The target is IscA, an iron-binding Fe-S cluster assembly protein from Marinococcus: MEITNGAKAVLEPLMEENNMDHLRVAVEEMEDSSQIGLVLQDPQENDQVVEANGIKVAVDNRVTDLMQDVTLDTQENDDGETQLVMAGLPEAE

The starting design is a 65-residue minibinder: SIPEYLREIALRIAKRRAGDNFELELFPMFYEVGGELRDGVAAIIRKKDSDEPPQVLFPMPYEIN

In silico complex, binder last:
Amino acid sequence: MEITNGAKAVLEPLMEENNMDHLRVAVEEMEDSSQIGLVLQDPQENDQVVEANGIKVAVDNRVTDLMQDVTLDTQENDDGETQLVMAGLPEAE
Amino acid sequence: SIPEYLREIALRIAKRRAGDNFELELFPMFYEVGGELRDGVAAIIRKKDSDEPPQVLFPMPYEIN
């Protein structure tokens, strides 16, 4: 998992404002599906903790393989605002 | 702007995490699958009348098996 300098510039202020040391890649259970989510949350039991670009990330062990080649990146919208992008998710079979 | 189905997902998650008494701030984000960008949402969830820090999350309707 990688984090660009642009994504770090978005994420670090949020982490600091909320006094959080970790991002977490969580699995959100919905009524008919499970979805991934990025949250400001302390590591949970059985998470794989990695560090990317100086940011600690706790990854739910159900999605460690999925997230292996994922990059947190940014893009600019037409108004010049920076928006977070999670890039490199594989197509579902 | 944020599609309605993403607002509904964020509201469901907010209610589950914060109960019935919360403030919710939404802003758009994106995720890429197979080289194509899809709409996502970023949410900040604050319990009203609470000293707890807000929850910041980025739900992505990307299903896992």

The site is built around two target strands. The binder's first strand pairs with target Leu84 and Met86 through backbone hydrogen bonds, and its third strand pairs with target Ile36, Leu38 and Leu40. Arginines on the binder's first helix meet target Glu28, while its tail loop lies against a largely nonpolar surface.

Nothing here is measured in an assay: all structures and effects on binding are a model's predictions. Each design is made from the running best, initially the starting design, and compared with it. Changed positions always belong to the binder.

## Design 1: positions 17, 32 and 58

This design has methionine in place of Arg17, arginine in place of Glu32 and glutamate in place of Phe58. Arg17 forms a salt bridge from the helix to target Glu28. Glu32, on the first strand, hydrogen-bonds to the target backbone at Met86, Gly88 and Leu89. Phe58, on the third, rests against target Leu38 and Leu84.

It comes out far behind in the prediction, with no reliable placement on the target. Losing a salt bridge and putting a charge among leucines are both plausible causes.

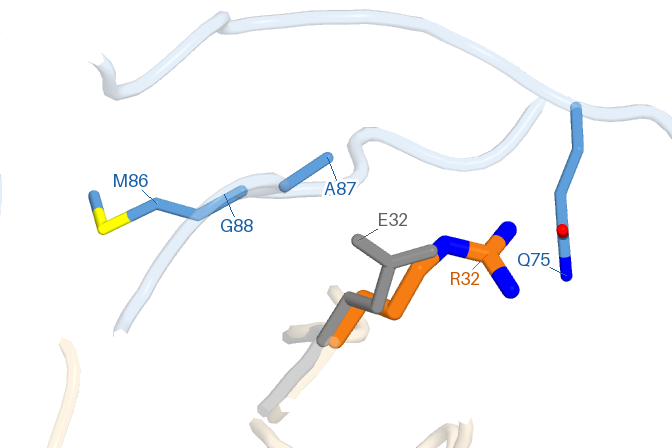
Arginine (orange) in place of Glu32 (gray), with target Gln75, Met86, Ala87 and Gly88 (blue). In every panel, a dashed line is a polar contact in that particular model; the discussion ignores those that don't recur across predictions.

## Design 2: positions 60 and 64

Phenylalanine goes in place of both Met60 and Ile64. Met60, on the third strand, touches target Ile36, Gly37 and Met86; Ile64, in the tail, touches target Val27, Ser34 and Val63.

The prediction is about level, so the starting design stays. Phe60 trades target Gly37 for Leu38, and Phe64 adds target Gln35, Ile36 and Leu66. There seems to be room for rings, without an evident reward.

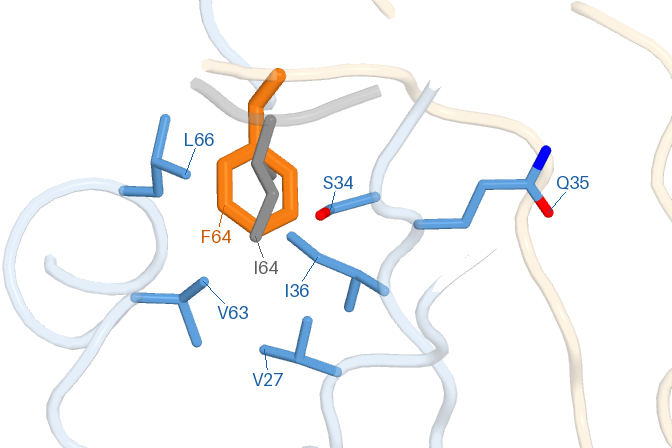
Phenylalanine in place of Ile64, with target Val27, Ile36, Val63 and Leu66.

## Design 3: positions 33 and 58

The changes are histidine in place of Val33 and leucine in place of Phe58. Val33 meets target Leu89 and Glu91 from the first strand, and Phe58 meets target Leu38 and Leu84.

This pair comes out behind, and the model cannot place the binder confidently. Leucine may fill the space less well than a ring, though the histidine could equally be responsible.

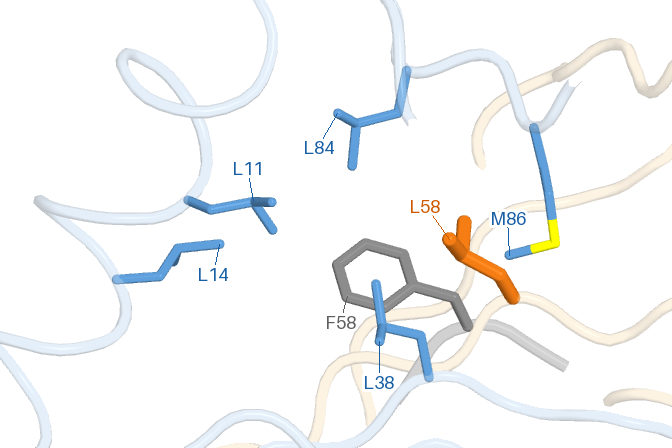
Leucine in place of Phe58, with target Leu11, Leu14, Leu38 and Leu84.

## Design 4: positions 29 and 62

Here alanine stands in place of Met29, a first-strand residue touching target Leu84, and leucine in place of Tyr62. That tail tyrosine lies against target Ile36, Leu66, Leu89 and Pro90, and hydrogen-bonds to the proline's backbone.

The design roughly ties with the running best and is set aside. Ala29 only grazes target Leu84, while Leu62 keeps target Ile36 and Leu66. Binder Gly34 and Ile64 lose backbone hydrogen bonds, and binder Ile13 gains contact with target Met30. Leucine may preserve the most useful part of the tyrosine's packing.

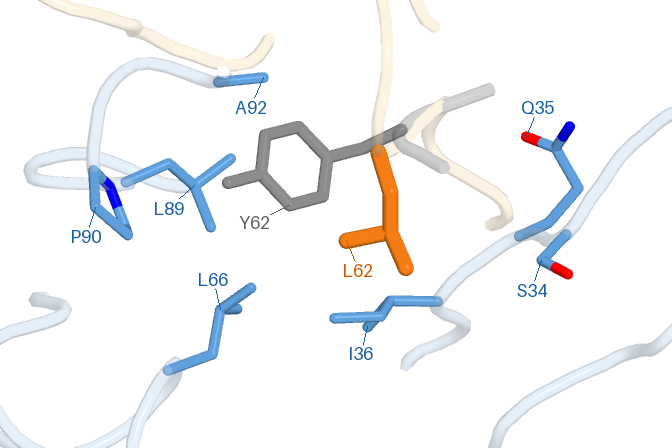
Leucine in place of Tyr62, with target Ile36, Leu66, Leu89 and Pro90.

## Design 5: positions 32 and 60

Next come leucine in place of Glu32, which runs alongside target Met86 to Leu89, and aspartate in place of Met60, which touches target Ile36, Gly37 and Met86.

The prediction puts this design far behind, without a dependable complex. A charge probably suits the nonpolar surroundings of position 60 poorly, and leucine's side chain cannot hydrogen-bond to target Gly88. Either could contribute.

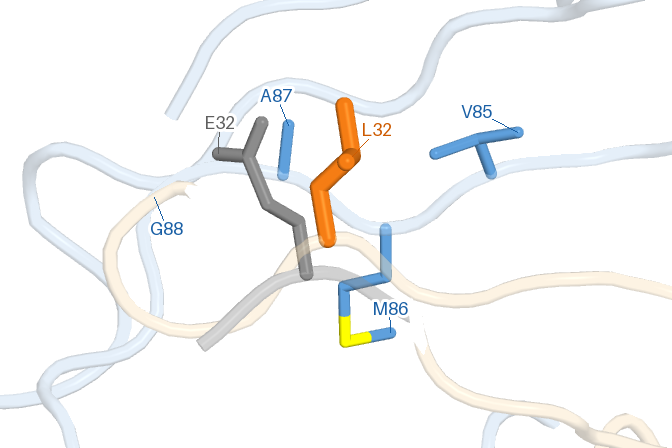
Leucine in place of Glu32, with target Val85, Met86, Ala87 and Gly88.

## Design 6: position 59

The single change is phenylalanine in place of Pro59, a third-strand residue that only brushes target Ile36.

It comes out ahead in the prediction and becomes the running best. Phe59 lies against target Glu28 and Gln35, although binder Arg12 loses target Met30 and binder Gly34 loses its hydrogen bond to target Leu89. The ring probably covers the carbon portions of those polar side chains. Removing proline, generally a poor strand residue, may also help.

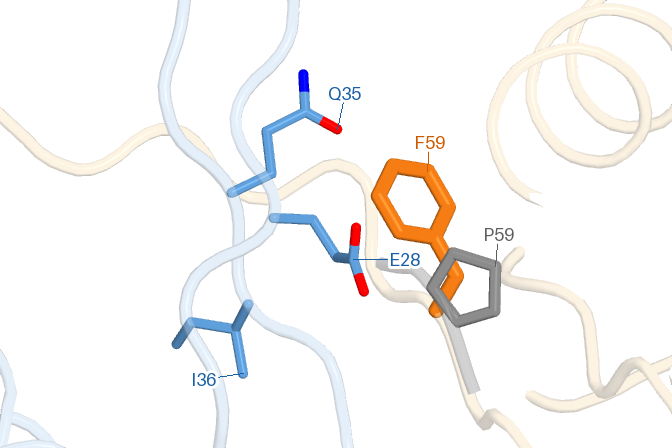
Phenylalanine in place of Pro59, with target Glu28, Gln35 and Ile36.

## Design 7: positions 9 and 59

This design puts threonine in place of Ile9, which touches target Met30 from the helix, and methionine in place of Phe59, which covers target Glu28 and Gln35.

Little changes in the prediction, and the running best stands. Thr9 hardly reaches the target, while Met59 keeps the ring's partners. Position 59 apparently need not be aromatic.

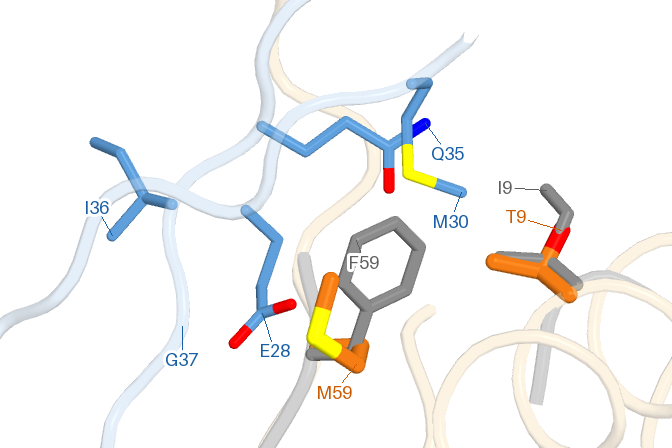
Methionine in place of Phe59 and threonine in place of Ile9, with target Glu28, Met30 and Gln35.

## Design 8: positions 33 and 62

Lysine goes in place of Val33, beside target Leu89 and Glu91, and alanine in place of Tyr62, which spans target Ile36, Leu66, Leu89 and Pro90.

The result falls far behind in the prediction. Lys33 keeps valine's partners and adds target Pro90, but Ala62 merely skims target Ser34 and Gln35. Binder Val56, Phe58 and Phe59 also lose contacts. Since leucine at 62 is tolerated in design 4, lost nonpolar bulk is the likelier cause, though lysine may share the blame.

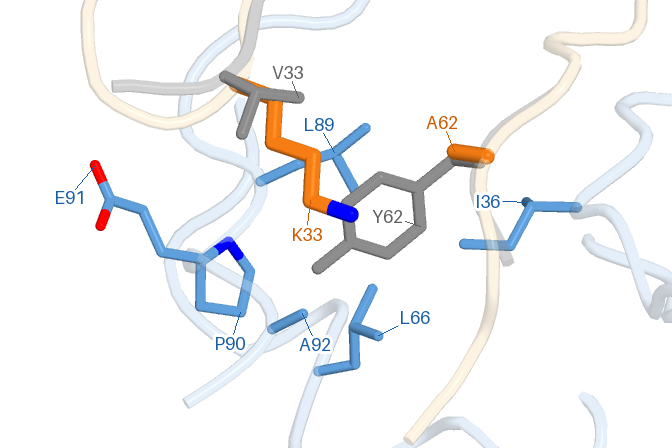
Alanine in place of Tyr62 and lysine in place of Val33, with target Ile36, Leu66, Leu89, Pro90 and Glu91.

## Design 9: positions 28, 56 and 61

The changes are tyrosine in place of both Pro28 and Pro61, and isoleucine in place of Val56. Pro28, on the first strand, grazes target Gln83, and Pro61, in the tail, grazes target Gln35. Val56, on the third strand, pairs with and leans on target Leu40.

Together they come out far behind, and no trustworthy arrangement emerges. The prolines may help hold the binder's shape, or the tyrosines may crowd it; the contacts do not say.

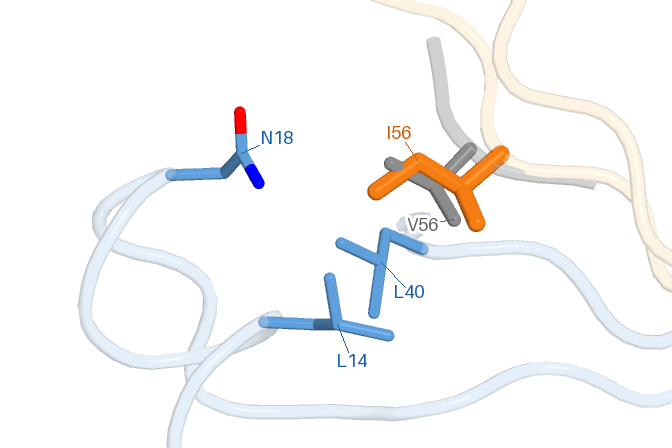
Isoleucine in place of Val56, with target Leu14, Asn18 and Leu40.

## Design 10: positions 30 and 61

Here we have methionine in place of Phe30 and histidine in place of Pro61. Phe30, on the first strand, touches target Gln83 and pairs with target Leu84 and Met86; Pro61 scarcely meets target Gln35.

In the prediction, this design comes out behind. Met30 keeps the pairing but shifts to target Val85. His61 hydrogen-bonds to target Gln35, while binder Phe59 loses both that residue and target Glu28. The new bond may come at the expense of more useful packing.

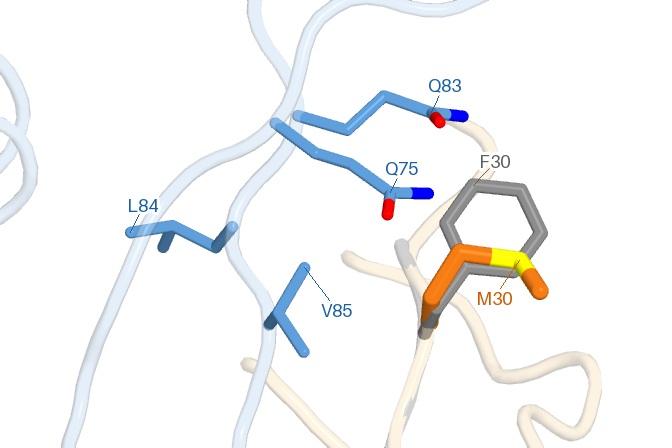
Methionine in place of Phe30, with target Gln75, Gln83, Leu84 and Val85.

## Design 11: positions 17 and 32

Phenylalanine goes in place of Arg17, a salt-bridge partner of target Glu28, and alanine in place of Glu32, which hydrogen-bonds to target Gly88.

The design lands far behind, its position on the target uncertain. Neither new side chain can make the old polar interaction, which may explain the predicted loss.

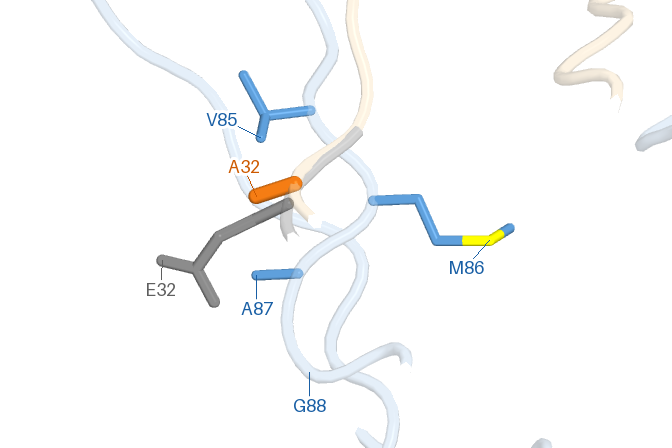
Alanine in place of Glu32, with target Val85, Met86, Ala87 and Gly88.

## Design 12: position 28

This design has threonine in place of Pro28, which lightly touches target Gln83.

It comes out about even and is not carried forward. Thr28 hydrogen-bonds to target Gln83, while binder Tyr62 stops resting on target Pro90. The bond may gain little because water can satisfy the same groups. Proline itself appears dispensable here.

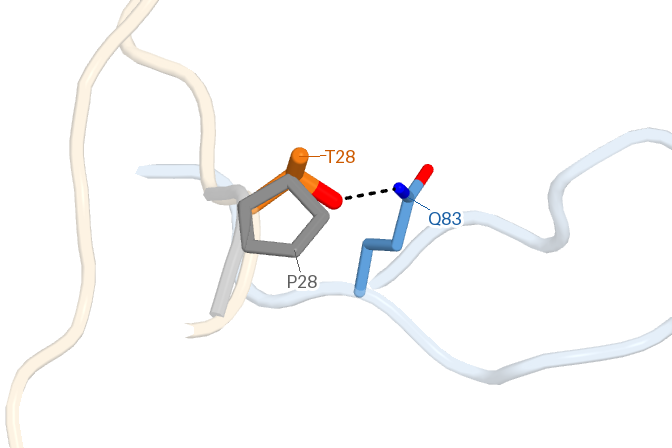
Threonine in place of Pro28, with target Gln83.

## Design 13: positions 16, 63 and 64

The changes are tyrosine in place of Arg16, serine in place of Glu63 and leucine in place of Ile64. From the helix, Arg16 forms a salt bridge with target Glu28 and hydrogen-bonds to the backbone of target Glu29. In the tail, Glu63 touches target Ser33, and Ile64 touches target Val27, Ser34, Ile36 and Val63.

The prediction places this design behind. Tyr16 finds no lasting partner, Ser63 and Leu64 make only glancing contact, and binder Phe59 loses target Glu28. Both helix and tail seem to loosen, so no single change can be blamed.

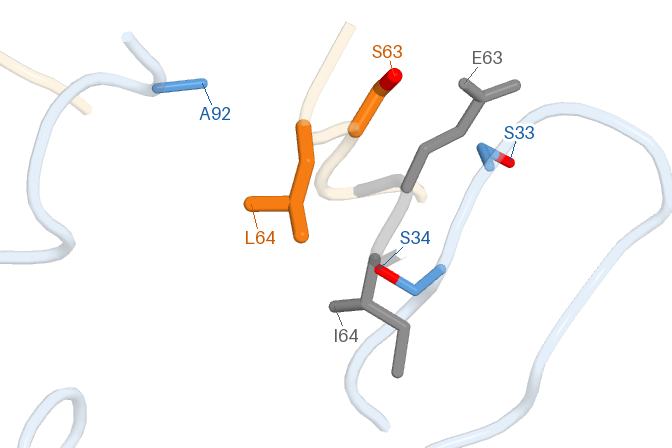
Leucine in place of Ile64 and serine in place of Glu63, near target Ser33 and Ser34, with the old binder overlaid on the new pose.

## Design 14: positions 56 and 60

Isoleucine goes in place of Val56, against target Leu40, and valine in place of Met60, against target Ile36, Gly37 and Met86.

This pair comes out ahead in the prediction, and both changes enter the running best. Ile56 additionally reaches target Leu14, Val60 still touches target Met86, and both keep their backbone pairing. The longer reach at 56 or valine's preference for strands could account for the gain.

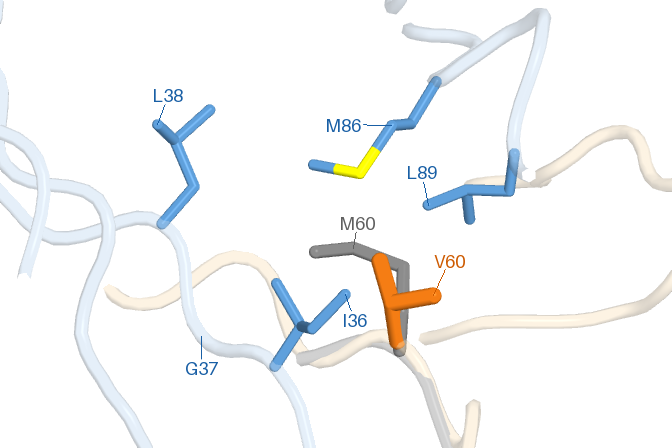
Valine in place of Met60, with target Ile36, Gly37 and Met86.

## Design 15: positions 30, 43 and 57

This design has tyrosine in place of Phe30, methionine in place of Ala43 and isoleucine in place of Leu57. Phe30 touches target Gln83; Ala43, on the second strand, has no regular target partner; Leu57, on the third, touches target Gly37 and Val39.

It comes out far ahead in the prediction and takes over as the running best. Tyr30 keeps the same contacts, Met43 still lacks a steady one, and Ile57 retains target Val39. Target Leu14 now meets binder Phe58 instead of Ile56. These small shifts do not explain so large a gain; a better-supported binder sheet is one possibility.

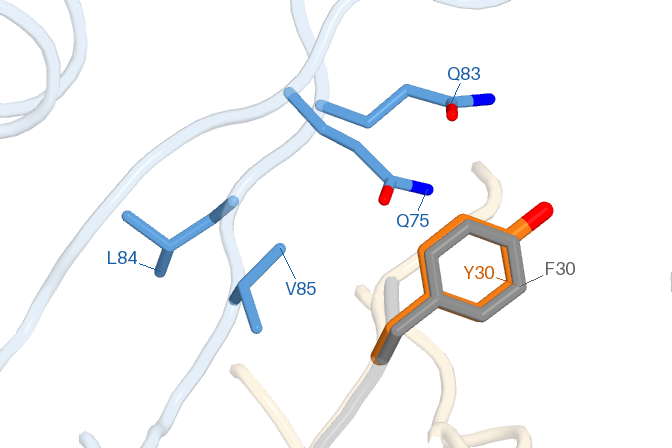
Tyrosine in place of Phe30, with target Gln75, Gln83, Leu84 and Val85.

## Design 16: position 56

The change is tryptophan in place of Ile56, which touches target Leu40 and pairs with its backbone.

The design comes out behind in the prediction. Trp56 contacts target Leu14 and Leu40 but loses the backbone pairing, and binder Val60 no longer rests on target Ile36. The large ring probably pushes the strand out of position.

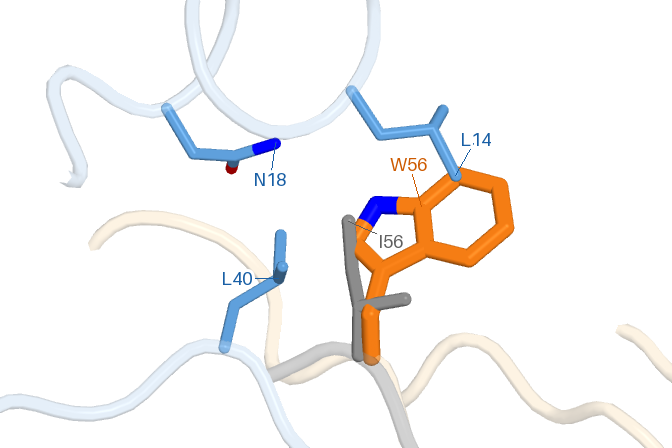
Tryptophan in place of Ile56, with target Leu14, Asn18 and Leu40.

## What the predictions favor

The overall best is design 15: SIPEYLREIALRIAKRRAGDNFELELFPMYYEVGGELRDGVAMIIRKKDSDEPPQIIFFVPYEIN

It carries Tyr30, Met43, Ile56, Ile57, Phe59 and Val60, and comes out far ahead of the start, with a confidently predicted interface.

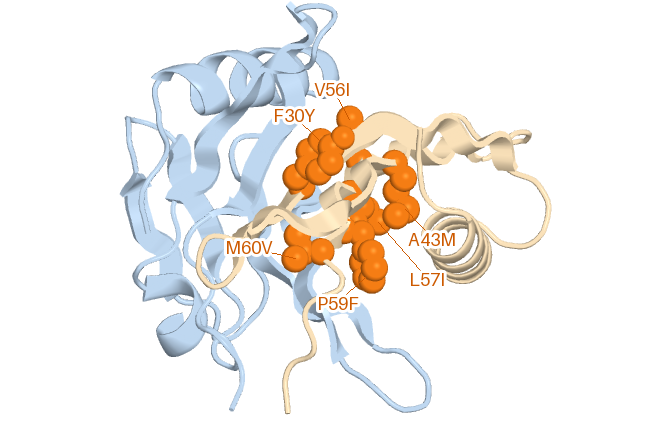
The final complex, with the target pale blue, the binder pale orange and changed side chains as orange spheres.

The predictions favor a binder that pairs with both target strands, through positions 30 and 32 on one side and 56, 58 and 60 on the other. They favor branched nonpolar side chains at 56, 57 and 60, phenylalanine at 58 among the target's leucines, and phenylalanine or methionine at 59. An aromatic ring suits 30, and substantial nonpolar side chains suit the tail: tyrosine or leucine at 62, isoleucine or phenylalanine at 64. The leading designs also keep binder Arg16 and Arg17 facing target Glu28, and binder Glu32 beside target Gly88.

Single changes argue against proline at 59 and tryptophan at 56. With less certainty, because the changes come in groups, the predictions also disfavor acidic residues at 58 or 60, alanine at 62, aromatic residues at 61, and giving up Arg16, Arg17 or Glu32.